The target is a fungal N-terminal domain-containing protein from Aspergillus, possibly a single domain of it.

Target sequence: MSGIEIVGVVAAALQIAELGSRVSVKLCTLCHRTRHADTILSGLSKEVALTCNVMRQLGASLKEDKDAHLYSAEACSTAETVLDECQKVFDEINKIIDVSTRSTFRRVALVLAEARRDSSLTVLRSNLEKMKSTMLLMLNVIIYAGQLRK

Starting minibinder sequence: MSEREKKFEEIKKEVGGDKEKGAKAAHELVDELLSAPEKDKEQIKMDILDVQFILASAGDKIYYNMLASQLENTTDPAEKKYVEAKYEELKKQ

Predicted complex (target, then binder):
Amino acid sequence: MSGIEIVGVVAAALQIAELGSRVSVKLCTLCHRTRHADTILSGLSKEVALTCNVMRQLGASLKEDKDAHLYSAEACSTAETVLDECQKVFDEINKIIDVSTRSTFRRVALVLAEARRDSSLTVLRSNLEKMKSTMLLMLNVIIYAGQLRK
Amino acid sequence: MSEREKKFEEIKKEVGGDKEKGAKAAHELVDELLSAPEKDKEQIKMDILDVQFILASAGDKIYYNMLASQLENTTDPAEKKYVEAKYEELKKQ
Repeated sequence: MSGIEIVGVVAAALQIAELGSRVSVKLCTLCHRTRHADTILSGLSKEVALTCNVMRQLGASLKEDKDAHLYSAEACSTAETVLDECQKVFDEINKIIDVSTRSTFRRVALVLAEARRDSSLTVLRSNLEKMKSTMLLMLNVIIYAGQLRK
Repeated sequence: MSEREKKFEEIKKEVGGDKEKGAKAAHELVDELLSAPEKDKEQIKMDILDVQFILASAGDKIYYNMLASQLENTTDPAEKKYVEAKYEELKKQ
């Protein structure tokens, strides 16, 4: 694994985590605007935020681990794929909750009712959980390898 | 003995609290997880968690911290319950 490939994964993790942080804030804001705690919206917002935290930790750990990557080139390419899939999920969440500052309470309620009818937000949350779980296990292996080499 | 318990004992025998064997086992399982069919991924995740638990039980502080981190970040109820049970088991040691 070359240092260029590691830099690419680090950059992707940080960029996508920033996108996800903005999505998490939008979900929190939307939950507040609906006047009632929405377990679907709050759960999704938390899932996004936790996924971003794992992405940041992955990026930081890879950046600090200069001399060796424990994963094969294939595993690193798969990590990039998981990050890209997370970005697609964040973009899809944005499309579903795309509300302007001028959107009425009624329009926001209609968007959420449609998304709930389609189960779209529940599916997206499940996909994020799986990707977050995979990244967390990868991060644990990277941290362990770093400690062994010290 | 259930199939899951039998698998756990096989992993425990293979790793034996050895850091190098544990690191190798965890790495191979993560590579397998990334390429496995969706139907097999849950089993492989549980195997990885078992390796972490075995090493933590052998006094490896790094894997103890990893189980704590897993518990903090996991939102899947079944995985959380499994990790909680393992973490509580370690506290009794």

Every structure and outcome here is a model's prediction about the interface, and none is a laboratory measurement.

## Round 1: position 75

The first change is lysine in place of Thr75, a binder loop residue that lies against the target's Glu47 and hydrogen-bonds to it. Lysine is predicted to destabilize the complex, and the starting design remains the baseline.

The variant cannot be placed on the target with confidence, so its contacts are unknown. A positive charge might seem a natural partner for glutamate, but the target's Lys132 and Arg125 are also nearby. A short, neutral hydroxyl side chain may suit these mixed charges better.

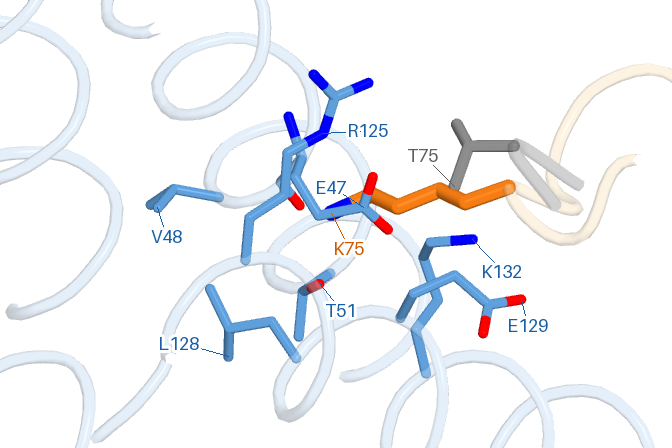
Lysine in place of Thr75, laid onto the earlier design's pose near the target's Glu47, Arg125 and Lys132, with the old side chain gray, the new one orange and target residues blue. Here and below, any dashes link polar atoms that lie close in one sampled model; some don't hold up in repeat predictions, and the text doesn't count them.

## Round 2: positions 30 and 63

This round puts leucine in place of Val30, on the binder's second helix, and alanine in place of Tyr63, on its fourth. The valine only grazes the target's Leu137, Met138 and Val141, while the tyrosine rests against the target's Tyr144. Predicted affinity increases sharply, and the variant becomes the baseline.

Leu30 settles against Met138 and Val141, whereas Ala63 hardly reaches Tyr144. Elsewhere, the binder's Asp60 now meets Tyr144, and its Thr75 gains a hydrogen bond to the target's Lys132. The longer leucine plausibly fills a hydrophobic gap, and removing the ring at 63 may let the neighboring loop approach. Neither change is tested alone, so the credit cannot be divided.

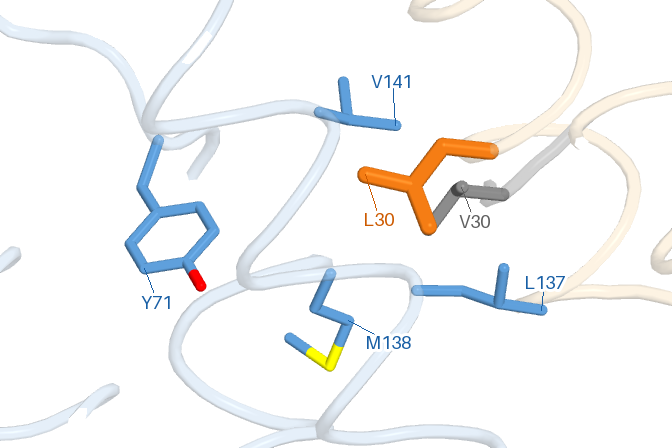
Leucine in place of Val30, with the target's Tyr71, Leu137, Met138 and Val141.

## Round 3: position 52

Next comes phenylalanine in place of Gln52, a residue of the binder's third helix that makes no consistent contact with the target. The change is predicted to stabilize the complex and joins the baseline.

The new ring lies against the target's Asn140, Val141 and Tyr144, although the binder's Asn73 loses touch with the target's Val54. Phenylalanine probably helps by covering nonpolar and aromatic surface that the polar glutamine leaves unused.

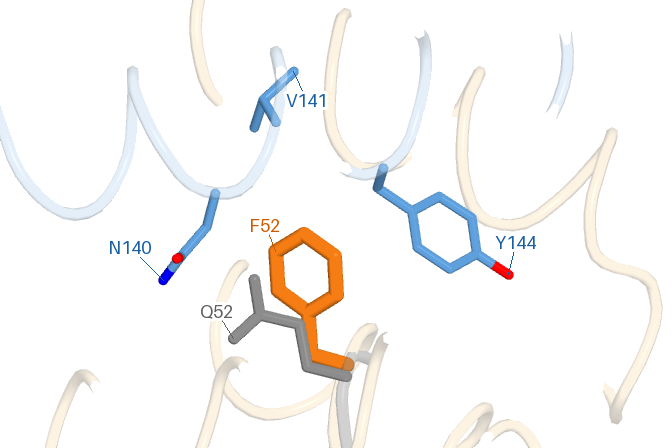
Phenylalanine in place of Gln52, with the target's Asn140, Val141 and Tyr144.

## Round 4: position 55

Further along the third helix, the binder receives glutamine in place of Leu55, which leans on the target's Tyr144. The variant ranks about level with the baseline and is not carried forward.

Gln55 keeps the contact and adds a hydrogen bond to Tyr144. The binder's Ala23 replaces its Lys19 against the target's Leu148, and its Asn73 regains the target's Val54, but its His27 lets go of the target's Leu70 backbone and Tyr71. These gains and losses may cancel. Tyrosine offers both a ring and a hydroxyl, which could explain why either kind of neighbor is accepted.

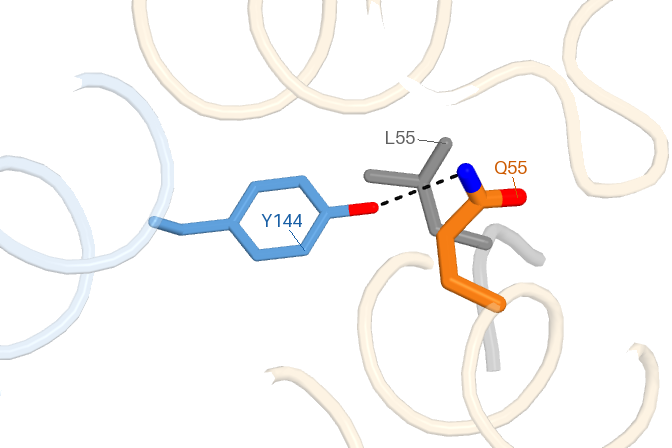
Glutamine in place of Leu55, with the target's Tyr144.

## Round 5: position 66

The change here is valine in place of Met66, which extends from the binder's fourth helix to the target's Asn140, Ile143 and Tyr144. Predicted affinity is essentially unchanged, and the baseline keeps methionine.

The shorter valine reaches only Asn140. The binder also loses the hydrogen bond from His27 to the target's Leu70 backbone and the contact between Phe52 and Asn140. Methionine's reach toward Ile143 and Tyr144 therefore seems to contribute little.

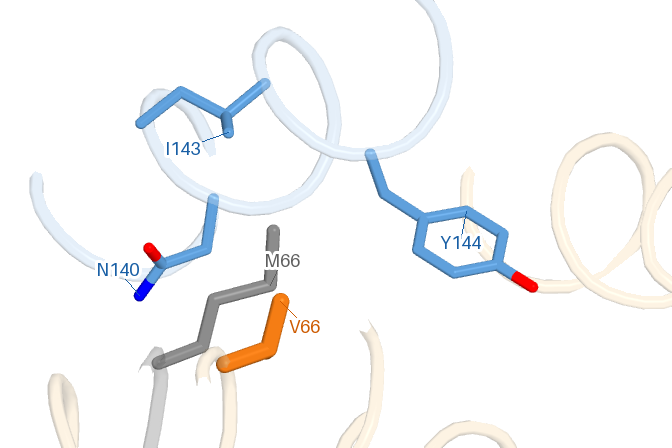
Valine in place of Met66, with the target's Asn140, Ile143 and Tyr144.

## Round 6: position 48

This variant carries tyrosine in place of Ile48, a third-helix residue in contact with the target's Leu137. In silico it performs on a par with the baseline, which stays as it is.

Tyr48 touches Leu137 and Val141 and hydrogen-bonds to the Leu137 backbone, and the binder's Leu30 also reaches Leu137. In exchange, the binder's His27 and Leu30 part from the target's Tyr71, and its Lys45 loses a hydrogen bond to the target's Ser133. The larger ring appears to redistribute contacts without a net benefit.

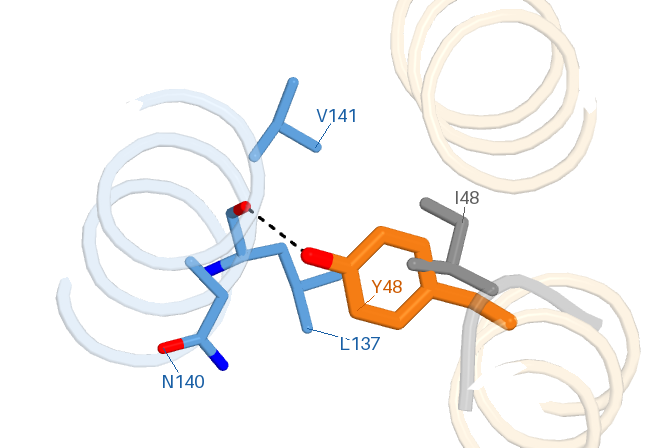
Tyrosine in place of Ile48, with the target's Leu137, Asn140 and Val141.

## Round 7: position 66

The fourth helix now takes tryptophan in place of Met66, the binder residue lying against the target's Asn140, Ile143 and Tyr144. This change is predicted to destabilize the complex severely and is discarded.

Trp66 touches the same target residues, so the contacts alone do not explain the drop. One possibility is that the broad, rigid indole fits poorly in a space that accommodates flexible methionine or small valine.

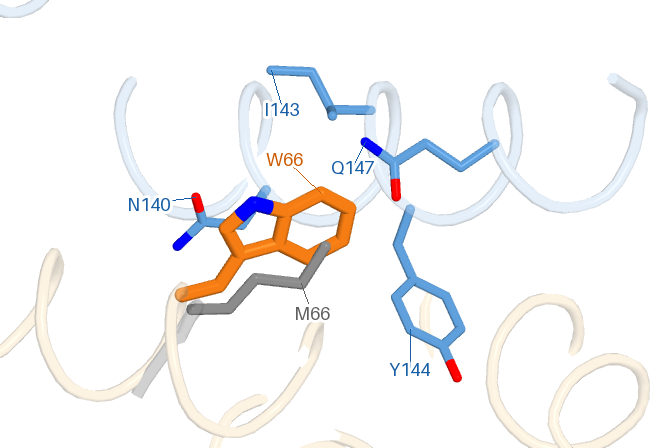
Tryptophan in place of Met66, with the target's Asn140, Ile143, Tyr144 and Gln147.

## Round 8: position 66

The same binder site is tested with leucine in place of Met66, again replacing the side chain that meets the target's Asn140, Ile143 and Tyr144. Leucine is predicted to be harmless but no improvement, so methionine stays.

Leu66 preserves all of those contacts. It is close to methionine in volume and hydrophobicity, which supports the idea that tryptophan's difficulty is its bulk.

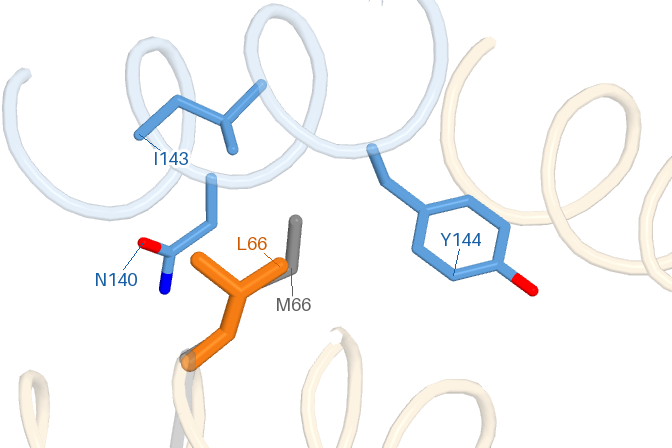
Leucine in place of Met66, with the target's Asn140, Ile143 and Tyr144.

## Round 9: positions 30 and 52

Two binder changes come together: isoleucine in place of Leu30 and glutamine in place of Phe52. The leucine contacts the target's Tyr71, Met138 and Val141, and the phenylalanine covers the target's Asn140, Val141 and Tyr144. The pair ranks far worse than the baseline, and neither is kept.

Ile30 retains leucine's partners and adds the target's Leu137, while Gln52 again has no lasting contact. Since round 3 isolates an advantage for phenylalanine over glutamine, losing the ring probably accounts for part of the decline. Isoleucine, which branches close to the helix backbone, may add a cost of its own.

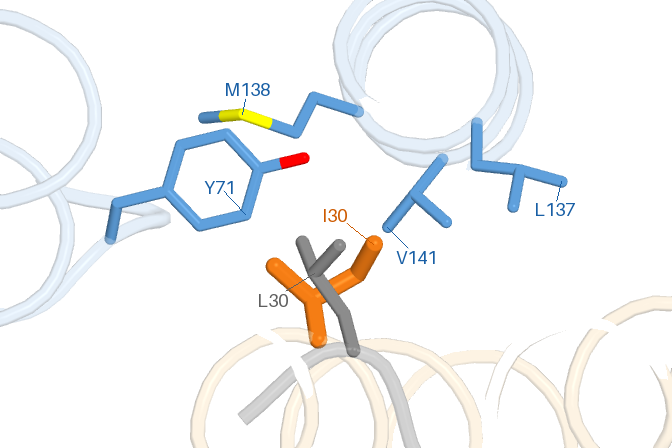
Isoleucine in place of Leu30, with the target's Tyr71, Leu137, Met138 and Val141.

## Round 10: positions 30 and 62

This round combines methionine in place of Leu30 with valine in place of Ile62. Leu30 sits against the target's Tyr71, Met138 and Val141, and Ile62, on the binder's fourth helix, meets the target's Tyr144 and Gln147. Predicted affinity holds steady, and the baseline is retained.

Met30 shifts to the target's Thr134, Leu137 and Met138, while Val62 keeps the partners of isoleucine. Both changes preserve nonpolar character and appear to be tolerated, although opposing effects cannot be excluded.

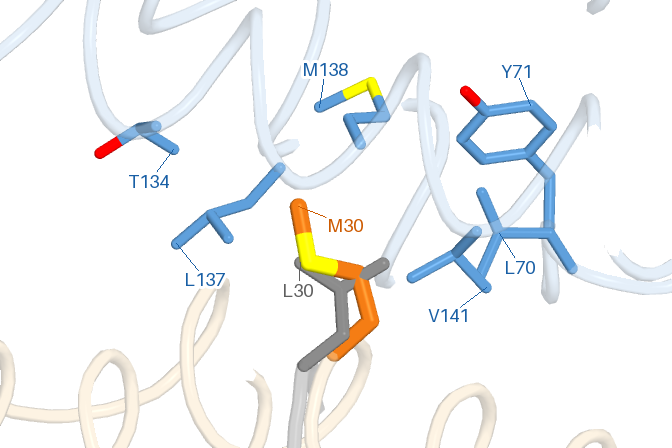
Methionine in place of Leu30, with the target's Tyr71, Thr134, Leu137, Met138 and Val141.

## Round 11: positions 27 and 52

Here the binder has threonine in place of His27 and lysine in place of Phe52. The histidine, on the second helix, hydrogen-bonds to the target's Leu70 backbone and rests against its Tyr71, while the phenylalanine contacts the target's Asn140, Val141 and Tyr144. The combination is predicted to be very harmful and is dropped.

No reliable binding arrangement emerges. Lysine would bring a charge to the largely nonpolar surface that the ring covers, and threonine may be too short to stand in for histidine. Either could contribute.

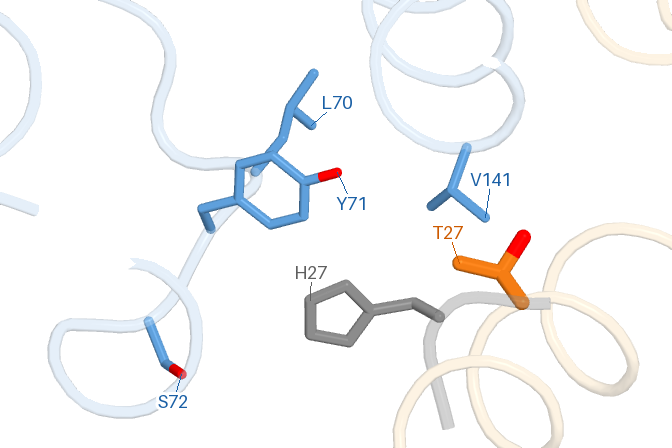
Threonine in place of His27, laid onto the earlier design's pose near the target's Leu70, Tyr71, Ser72 and Val141.

## Round 12: position 66

The next change is serine in place of Met66, which puts a small polar group where the binder touches the target's Asn140, Ile143 and Tyr144. The variant neither outperforms nor underperforms the baseline in silico, and it is not adopted.

Ser66 contacts only Asn140, with which it forms a hydrogen bond involving the backbone. With valine, leucine and serine all tolerated, this position seems to have an upper limit on size but no need for a hydrophobic side chain.

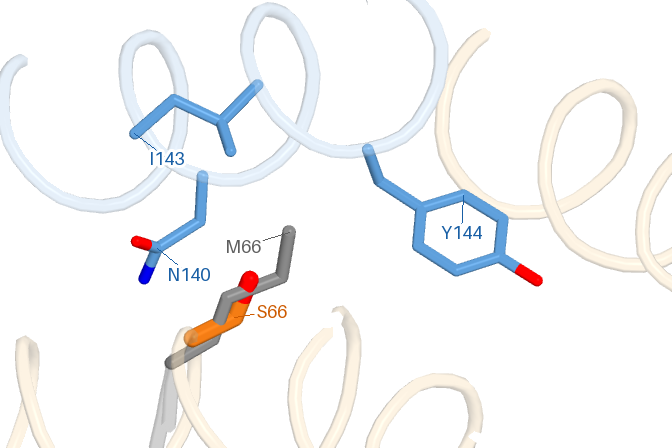
Serine in place of Met66, with the target's Asn140, Ile143 and Tyr144.

## Round 13: positions 60 and 75

Two binder loops are altered, with asparagine in place of Asp60 and tyrosine in place of Thr75. Each original residue touches and hydrogen-bonds to a target side chain, Asp60 to Tyr144 and Thr75 to Glu47. Predicted affinity decreases steeply, leaving the baseline unchanged.

The model is unsure how this variant sits on the target. As in round 1, a larger residue replaces Thr75, suggesting that the site prefers a compact side chain. However, asparagine also removes a charge that may strengthen the hydrogen bond to Tyr144, and the two effects cannot be separated.

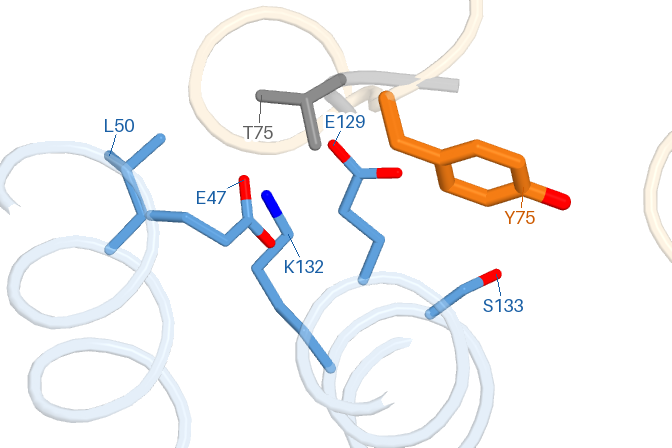
Tyrosine in place of Thr75, with the target's Glu47, Leu50, Glu129, Lys132 and Ser133.

## Round 14: position 62

This variant has glutamate in place of Ile62, the fourth-helix residue beside the target's Tyr144 and Gln147. It outperforms the baseline in silico and takes over that role.

Glu62 has the same partners as isoleucine, and the one added contact is distant, between the binder's Thr75 and the target's Lys132. The contacts offer no clear explanation. Possibly a side chain with a polar tip is more comfortable at this edge of the interface than isoleucine or valine.

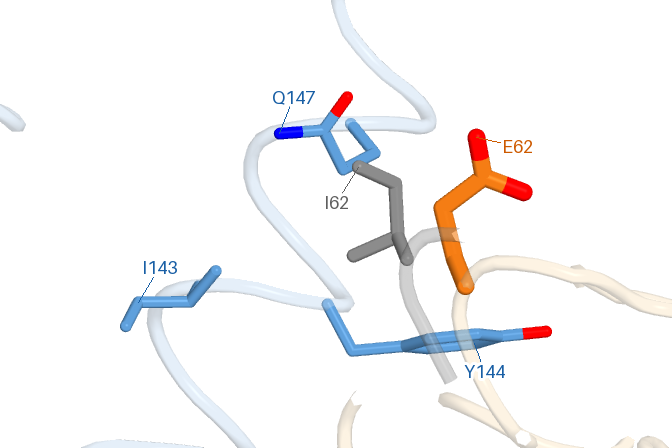
Glutamate in place of Ile62, with the target's Ile143, Tyr144 and Gln147.

## Round 15: positions 30 and 70

The binder receives arginine in place of Leu30 and arginine in place of Gln70. In the current baseline, Leu30 contacts the target's Met138 and Val141, while Gln70, on the fourth helix, touches the target's Leu137 and hydrogen-bonds to its Asn140. Together the changes are predicted to destabilize the complex greatly, and both are rejected.

Arg30 retains only Val141. Arg70 gives up Asn140, hydrogen-bonds to the side chain and backbone of the target's Ser133, and touches its Leu136 and Leu137. The binder's Ala23 gains the target's Leu148, but its His27, Leu49 and Phe52 separate from the target's Tyr71, Leu137 and Val141, respectively. Charge in this hydrophobic patch is a likely cause, though neither arginine is tested alone.

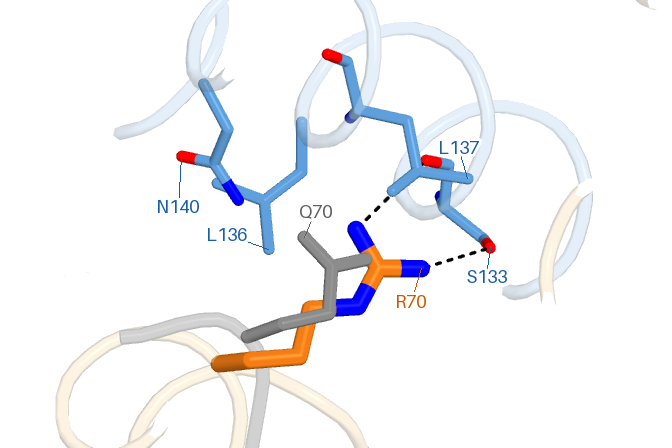
Arginine in place of Gln70, with the target's Ser133, Leu136, Leu137 and Asn140.

## Final design

The best design overall is the baseline from round 14, with leucine in place of Val30, phenylalanine in place of Gln52, glutamate in place of Ile62 and alanine in place of Tyr63. It ranks far better than the starting design, and its interface is predicted with confidence.

Final sequence: MSEREKKFEEIKKEVGGDKEKGAKAAHELLDELLSAPEKDKEQIKMDILDVFFILASAGDKEAYNMLASQLENTTDPAEKKYVEAKYEELKKQ

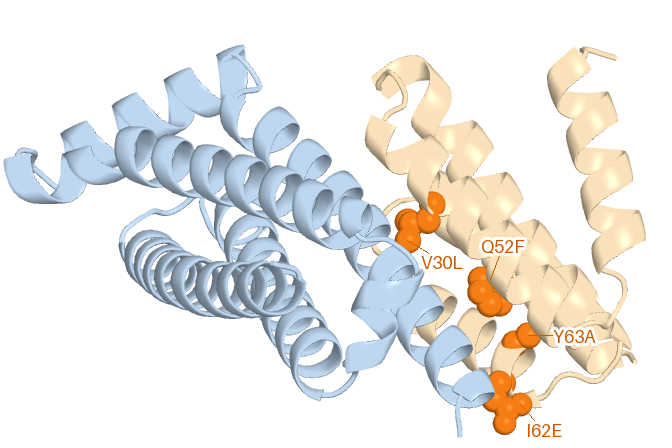
The whole final complex, with the target pale blue, the binder pale orange and the side chains that differ from the start shown as orange spheres.

## What the target wants from a binder

The predictions favor nonpolar coverage of the target's Leu137, Met138, Val141 and Tyr144. The clearest case is an aromatic ring at binder position 52. Position 30 appears to suit a medium-sized hydrophobic residue such as leucine or methionine, and the binder's Leu34, Ile48, Leu49 and Leu55 extend the coverage. Alanine at 63 accompanies the largest predicted gain, though its own contribution is unresolved.

Around this center, the favored design uses polar side chains. The binder's Asp60 hydrogen-bonds to the target's Tyr144, its Gln70 to Asn140, its Lys45 and Glu79 to Ser133, and its compact Thr75 to Glu47 and Lys132. Glutamate is preferred to isoleucine at 62. Binder positions 48, 55 and 66 allow some variety, but added hydrogen bonds there bring no predicted gain.

The predictions argue against tryptophan at binder position 66, lysine at 75 and glutamine at 52. With less certainty, because the evidence comes from paired changes, they also disfavor tyrosine at 75, replacing His27 or Asp60, and bringing positive charge to the hydrophobic center through positions 30, 52 or 70.